Side-chain replacements in an antibody against a rhodanese-like protein

The antibody Fv covered a surface of helices and neighbouring loops on its target, a rhodanese-like domain-containing protein from Gammaproteobacteria. All structures and binding outcomes here came from computation, and none was measured.

Target sequence: MSKYVFYIILEKLNIRFKQSMIKKLLFFVLCAMATTACAEQTSPQKTSVQTVQANEQGIWIDVRTADEYNNGHLPQAVNITHTQIAEQISQIAPDKNQAIHLYCQSGRRAEIARNVLLEMRYDNVTNHGGYADVLKNQAK

Starting heavy and light chains: VH: EVQLVESGGGLVQPGGSLRLSCAASGFTVSEYYMSWVRQAPGKGLEWVASIKLKNGDIDYADSVKGRFTISADTSKNTAYLQMNSLRAEDTAVYYCARYNLKLNGLELWGQGTLVTVSS VL: DIQMTQSPSSLSASVGDRVTITCRASQDVKIVLAWYQQKPGKAPKLLIYSYRNLQSGVPSRFSGSGSGTDFTLTISSLQPEDFATYYCQQALSDSWTFGQGTKVEIK

Antibody residues are marked heavy or light and numbered sequentially along each chain; all others belong to the target. Initially, the heavy chain lay over the S106 loop, the light chain reached from H82 to E119, and both met at R108. Each mutant was built on and compared with the reference, the best design up to that point.

The first mutant combined N to Y at heavy position 55 (CDR-H2) with A to L at light position 91 (CDR-L3), and it scored above the starting design. The tyrosine preserved the asparagine's hydrogen bond to D133 and contact with S106, while also resting against D133. Light L91 bonded to R108 through its backbone, as alanine had. The added packing was a plausible cause, though neither replacement was tested alone. Both entered the reference.

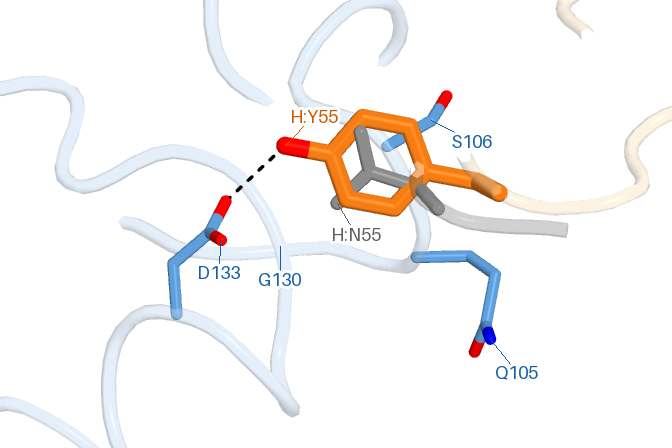
Heavy N to Y at position 55 near target Q105, S106, G130 and D133, with the old side chain gray, the new one orange and target residues blue. Dashes in these pictures mark polar contacts in a single prediction; a bond that most other predictions lack is treated as absent in the text.

Replacing Y with H at heavy position 33 (CDR-H1) and L with I at heavy position 101 (CDR-H3) was predicted to diminish binding. Histidine still lay against R108 but lacked the tyrosine's hydrogen bond to S106, perhaps because of its shorter reach. Isoleucine touched G107, R108 and E111 just as leucine had. The pair was dropped.

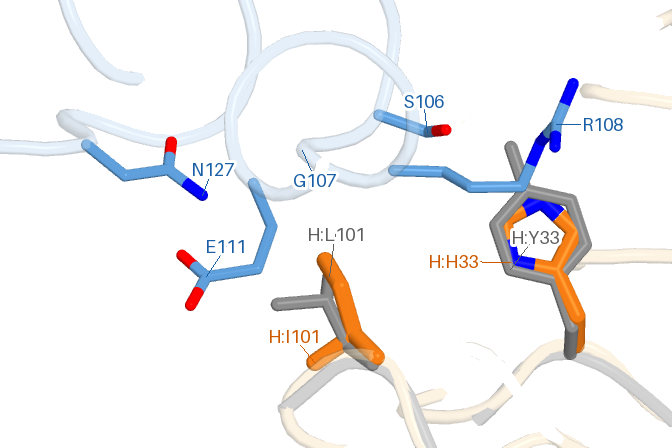
Heavy Y to H at position 33 and L to I at position 101, with target S106, G107, R108, E111 and N127.

With Y to N at light position 51 (CDR-L2) and L to D at light position 91, the next mutant scored below the reference. The short asparagine gave up the tyrosine's hydrogen bond to E119 and found no lasting partner. Aspartate kept the backbone bond to R108 without forming a salt bridge. The antibody also shifted on the target, making the cause harder to assign.

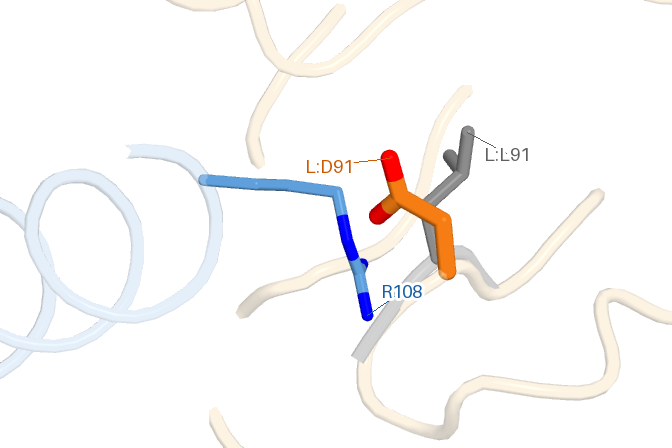
Light L to D at position 91 beside target R108.

A mutant carrying only K to Y at light position 30 (CDR-L1) was expected to be a weaker binder. Tyrosine retained the hydrogen bond to the T83 backbone and exchanged packing on V116 for A86, but it could not reproduce the lysine's salt bridge with E87. That charge pair apparently mattered, even though an unfavorable approach of light D28 to E87 also disappeared. Lysine stayed.

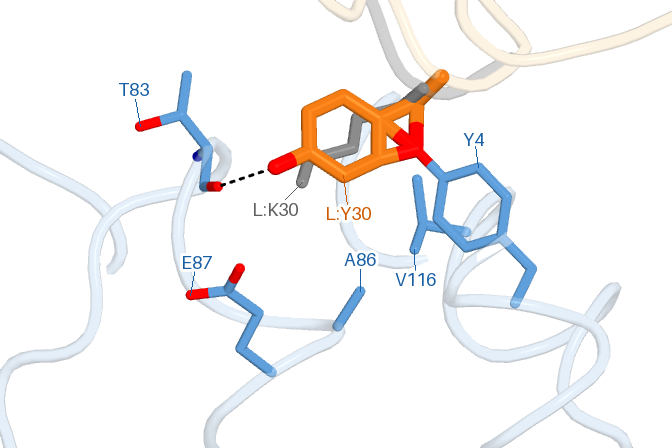
Light K to Y at position 30, with target Y4, T83, A86, E87 and V116.

Together, R to Y at light position 52 (CDR-L2) and L to V at light position 92 (CDR-L3) scored far below the reference. The arginine's salt bridge with E119 vanished, and light I31 lost contact with E119 too. Valine maintained the backbone bond to H82 but no longer reached T83. Lost charge pairing and lost packing could each have contributed.

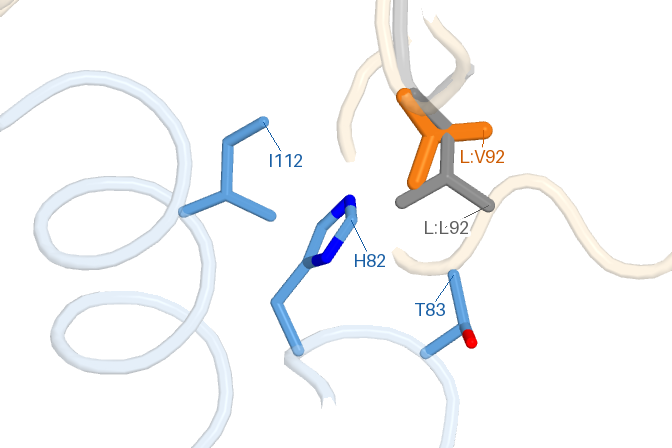
Light L to V at position 92, with target H82, T83 and I112.

Changing Y to W at heavy position 55 was predicted to diminish binding sharply. Tryptophan still covered S106 and D133, but the hydrogen bond to D133 was gone, as was the contact between light I31 and E119. Since asparagine and tyrosine had both made that bond, the site seemed to need a well-placed donor, which ring size could not make up for.

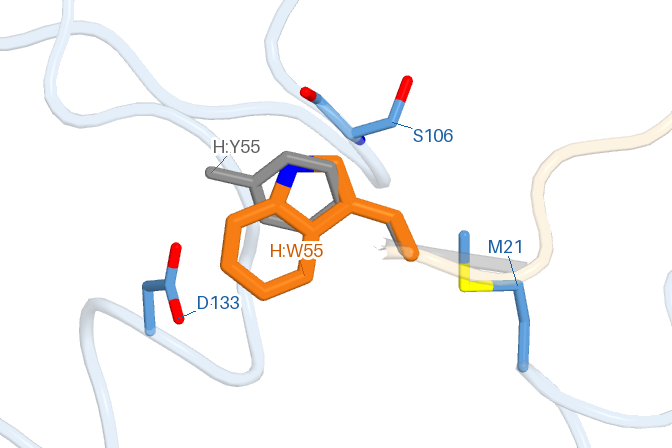
Heavy Y to W at position 55, with target M21, S106 and D133.

The replacement of E with D at heavy position 31 (CDR-H1) left predicted binding essentially unchanged. Neither acid made a persistent contact with the target, so shortening the side chain had little to disturb. The reference kept its glutamate.

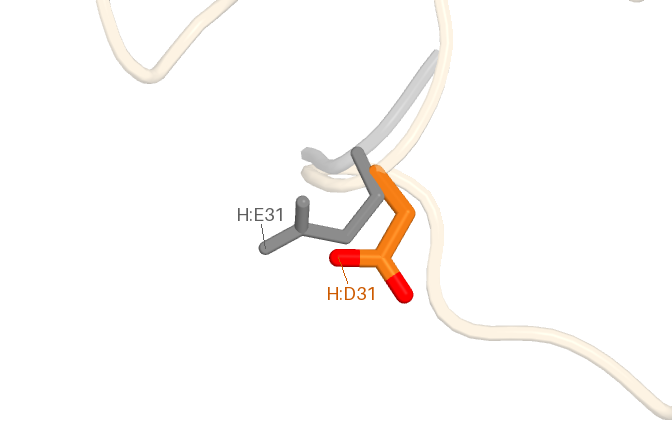
Heavy E to D at position 31, with no target residue near enough to be drawn.

Next, N to L at heavy position 104 (CDR-H3) was predicted to boost binding. Asparagine had only grazed I112 and N115, whereas leucine settled against both and against E111. A nonpolar side chain probably suited this helical patch because it could cover I112 and the carbon portions of its polar neighbours. Although heavy L101 lost contact with G107 and light I31 with V116, this mutant became the reference.

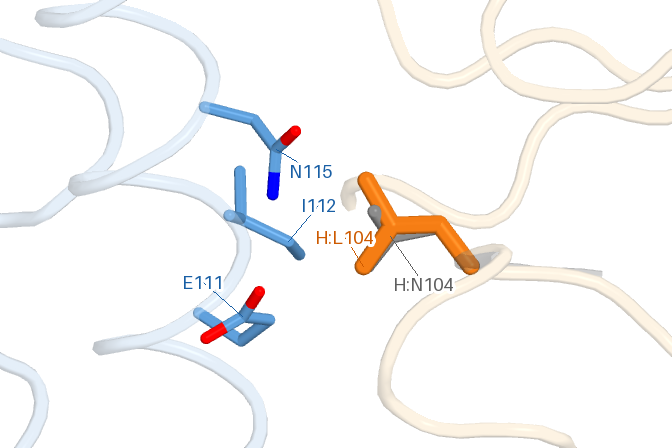
Heavy N to L at position 104, with target E111, I112 and N115.

Pairing Y to Q at heavy position 33 with K to Y at light position 30 gave a mutant that scored far below this new reference. Glutamine lost the hydrogen bond to S106 and hardly met R108, which also lost its contact with light W96. Light Y30 again sacrificed the E87 salt bridge. The drop was larger than with the light replacement alone on the earlier reference, suggesting an added cost for removing the ring beside R108.

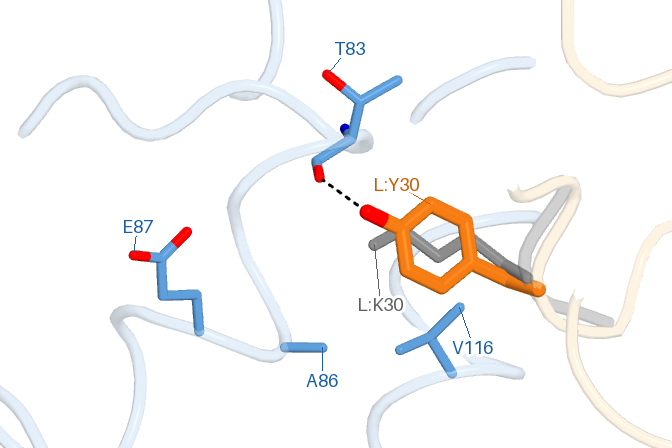
Light K to Y at position 30, shown among target T83, A86, E87 and V116.

The mutant with K to Y at heavy position 54 (CDR-H2) and L to T at heavy position 104 was expected to be a weaker binder. The lysine had merely brushed D133, and tyrosine made no stable contact. Threonine, like the original asparagine, only skimmed I112 and N115. Some packing appeared elsewhere, but heavy K52 lost its bond to the S106 backbone and heavy L101 left R108. The result fitted a preference for a larger nonpolar residue at heavy 104, without isolating it.

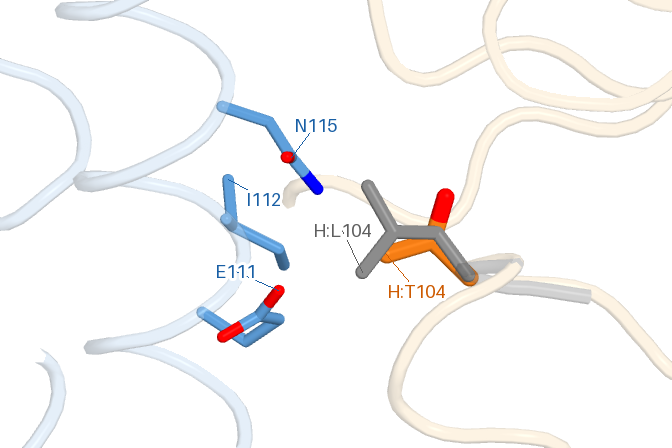
Heavy L to T at position 104, with target E111, I112 and N115.

On its own, L to Q at heavy position 101 scored about level with the reference. Glutamine kept the leucine's contacts with R108 and E111, touched G107, and used its amide to bond to the R108 backbone. Light K30 gained packing on V116, while light S93 lost its backbone bond to R108. These changes may have cancelled, and the reference was unchanged.

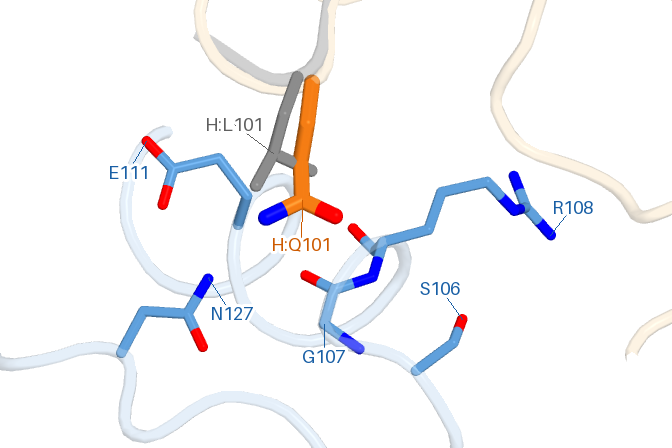
Heavy L to Q at position 101, with target S106, G107, R108, E111 and N127.

Combining L to Q at heavy position 101 with L to F at light position 92 was predicted to boost binding. Phenylalanine held the leucine's backbone bond to H82 and contact with T83, and its larger ring extended to I112. Glutamine now bonded to the backbones of G107 and R108, and the backbones of heavy Y55 and G56 bonded to Q105. Losses included the hydrogen bonds from heavy Y33 to S106 and light K30 to T83, and the packing of heavy L104 on E111. Because glutamine alone had been neutral, the gain probably came from phenylalanine or from the two acting together. Both were carried forward.

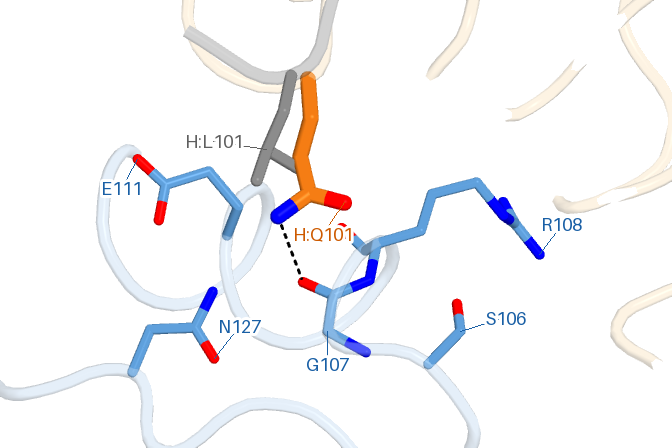
Heavy L to Q at position 101 in the double mutant, with target S106, G107, R108, E111 and N127.

In CDR-L3, S to D at light position 93 with D to S at light position 94 scored below the reference. The original aspartate had formed a salt bridge with R108, and the serine had lightly touched H82. After the swap, both residues only grazed R108, and the heavy chain's backbone bonds to Q105 were lost. Net charge was the same, so the acid's exact placement appeared to matter.

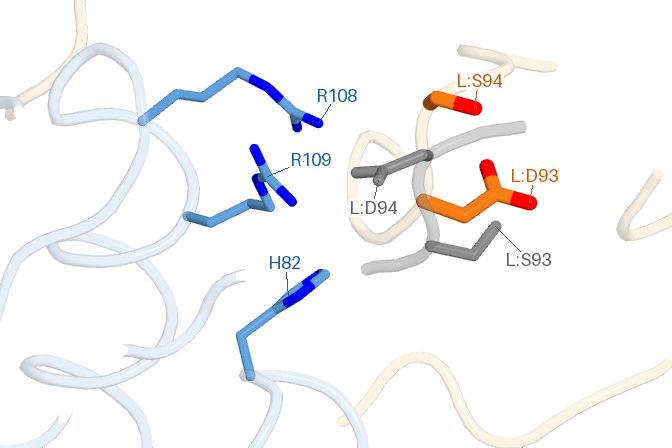
Light S to D at position 93 and D to S at position 94, with target H82, R108 and R109.

Introducing Y to F at heavy position 33 and D to F at light position 94 was predicted to diminish binding. Heavy F33 lay against R108 as tyrosine had. Light F94 found packing on T65 and R109 but gave up the R108 salt bridge, and those from heavy D57 and D59 disappeared as well. The new nonpolar contacts seemed a poor exchange for the acids around this arginine.

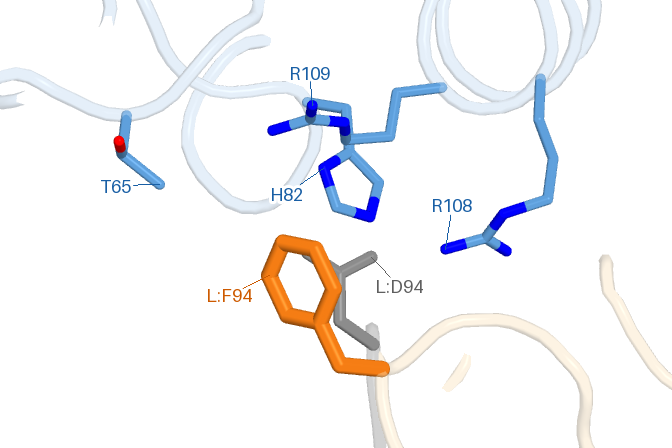
Light D to F at position 94, with target T65, H82, R108 and R109.

A mutant with Y to N at heavy position 55 and I to T at heavy position 58, both in CDR-H2, was expected to be a much weaker binder. Asparagine kept the hydrogen bonds to D133 and Q105 but lacked the ring's packing on them. Bonds from heavy G56 to Q105, heavy D57 to R108 and heavy Q101 to G107 also broke. Neither residue at heavy 58 held a target contact, which pointed to the missing ring, although an indirect effect on the loop remained possible.

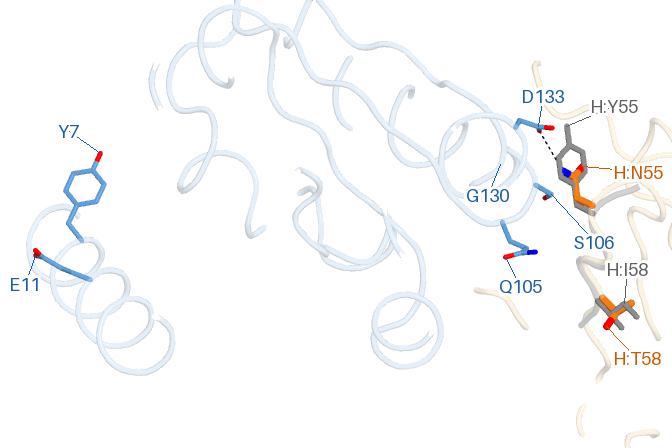
Heavy Y to N at position 55 and I to T at position 58, with target Y7, E11, Q105, S106, G130 and D133.

The best design overall was the reference that had gained light F92. It carried heavy Y55, Q101 and L104 with light L91 and F92, scored far above the starting design, and had a confidently predicted interface.

Final heavy and light chains: VH: EVQLVESGGGLVQPGGSLRLSCAASGFTVSEYYMSWVRQAPGKGLEWVASIKLKYGDIDYADSVKGRFTISADTSKNTAYLQMNSLRAEDTAVYYCARYNQKLLGLELWGQGTLVTVSS VL: DIQMTQSPSSLSASVGDRVTITCRASQDVKIVLAWYQQKPGKAPKLLIYSYRNLQSGVPSRFSGSGSGTDFTLTISSLQPEDFATYYCQQLFSDSWTFGQGTKVEIK

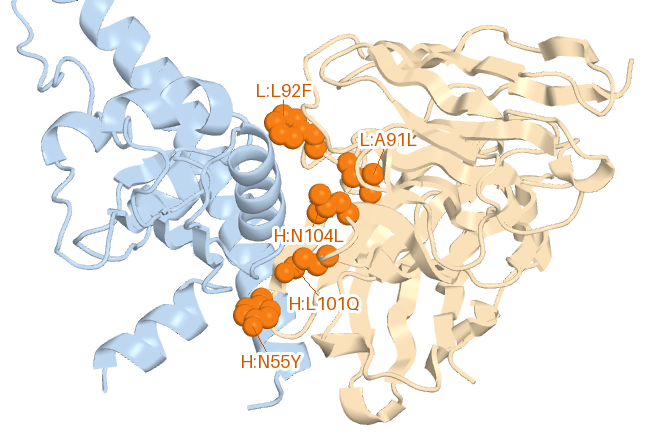
The whole final complex, with the target pale blue, the antibody pale orange and side chains that differ from the start as orange spheres.

For this target, the predictions favored surrounding R108 with acids at heavy 57, heavy 59 and light 94, alongside tyrosines at heavy 33 and 99. They favored basic residues facing the target's glutamates: light K30 at E87 and light R52 at E119, where light Y51 added a hydrogen bond. Heavy 55 was best served by tyrosine, which both packed on and bonded to D133. The patch around I112 suited substantial nonpolar side chains, leucine at heavy 104 and phenylalanine at light 92, while heavy 101 accepted leucine or glutamine. The changes to avoid, judging from these models, were trading salt bridges for aromatic rings, moving the acid off light 94, shrinking the residues that met I112, and giving up either the ring or the D133 bond at heavy 55.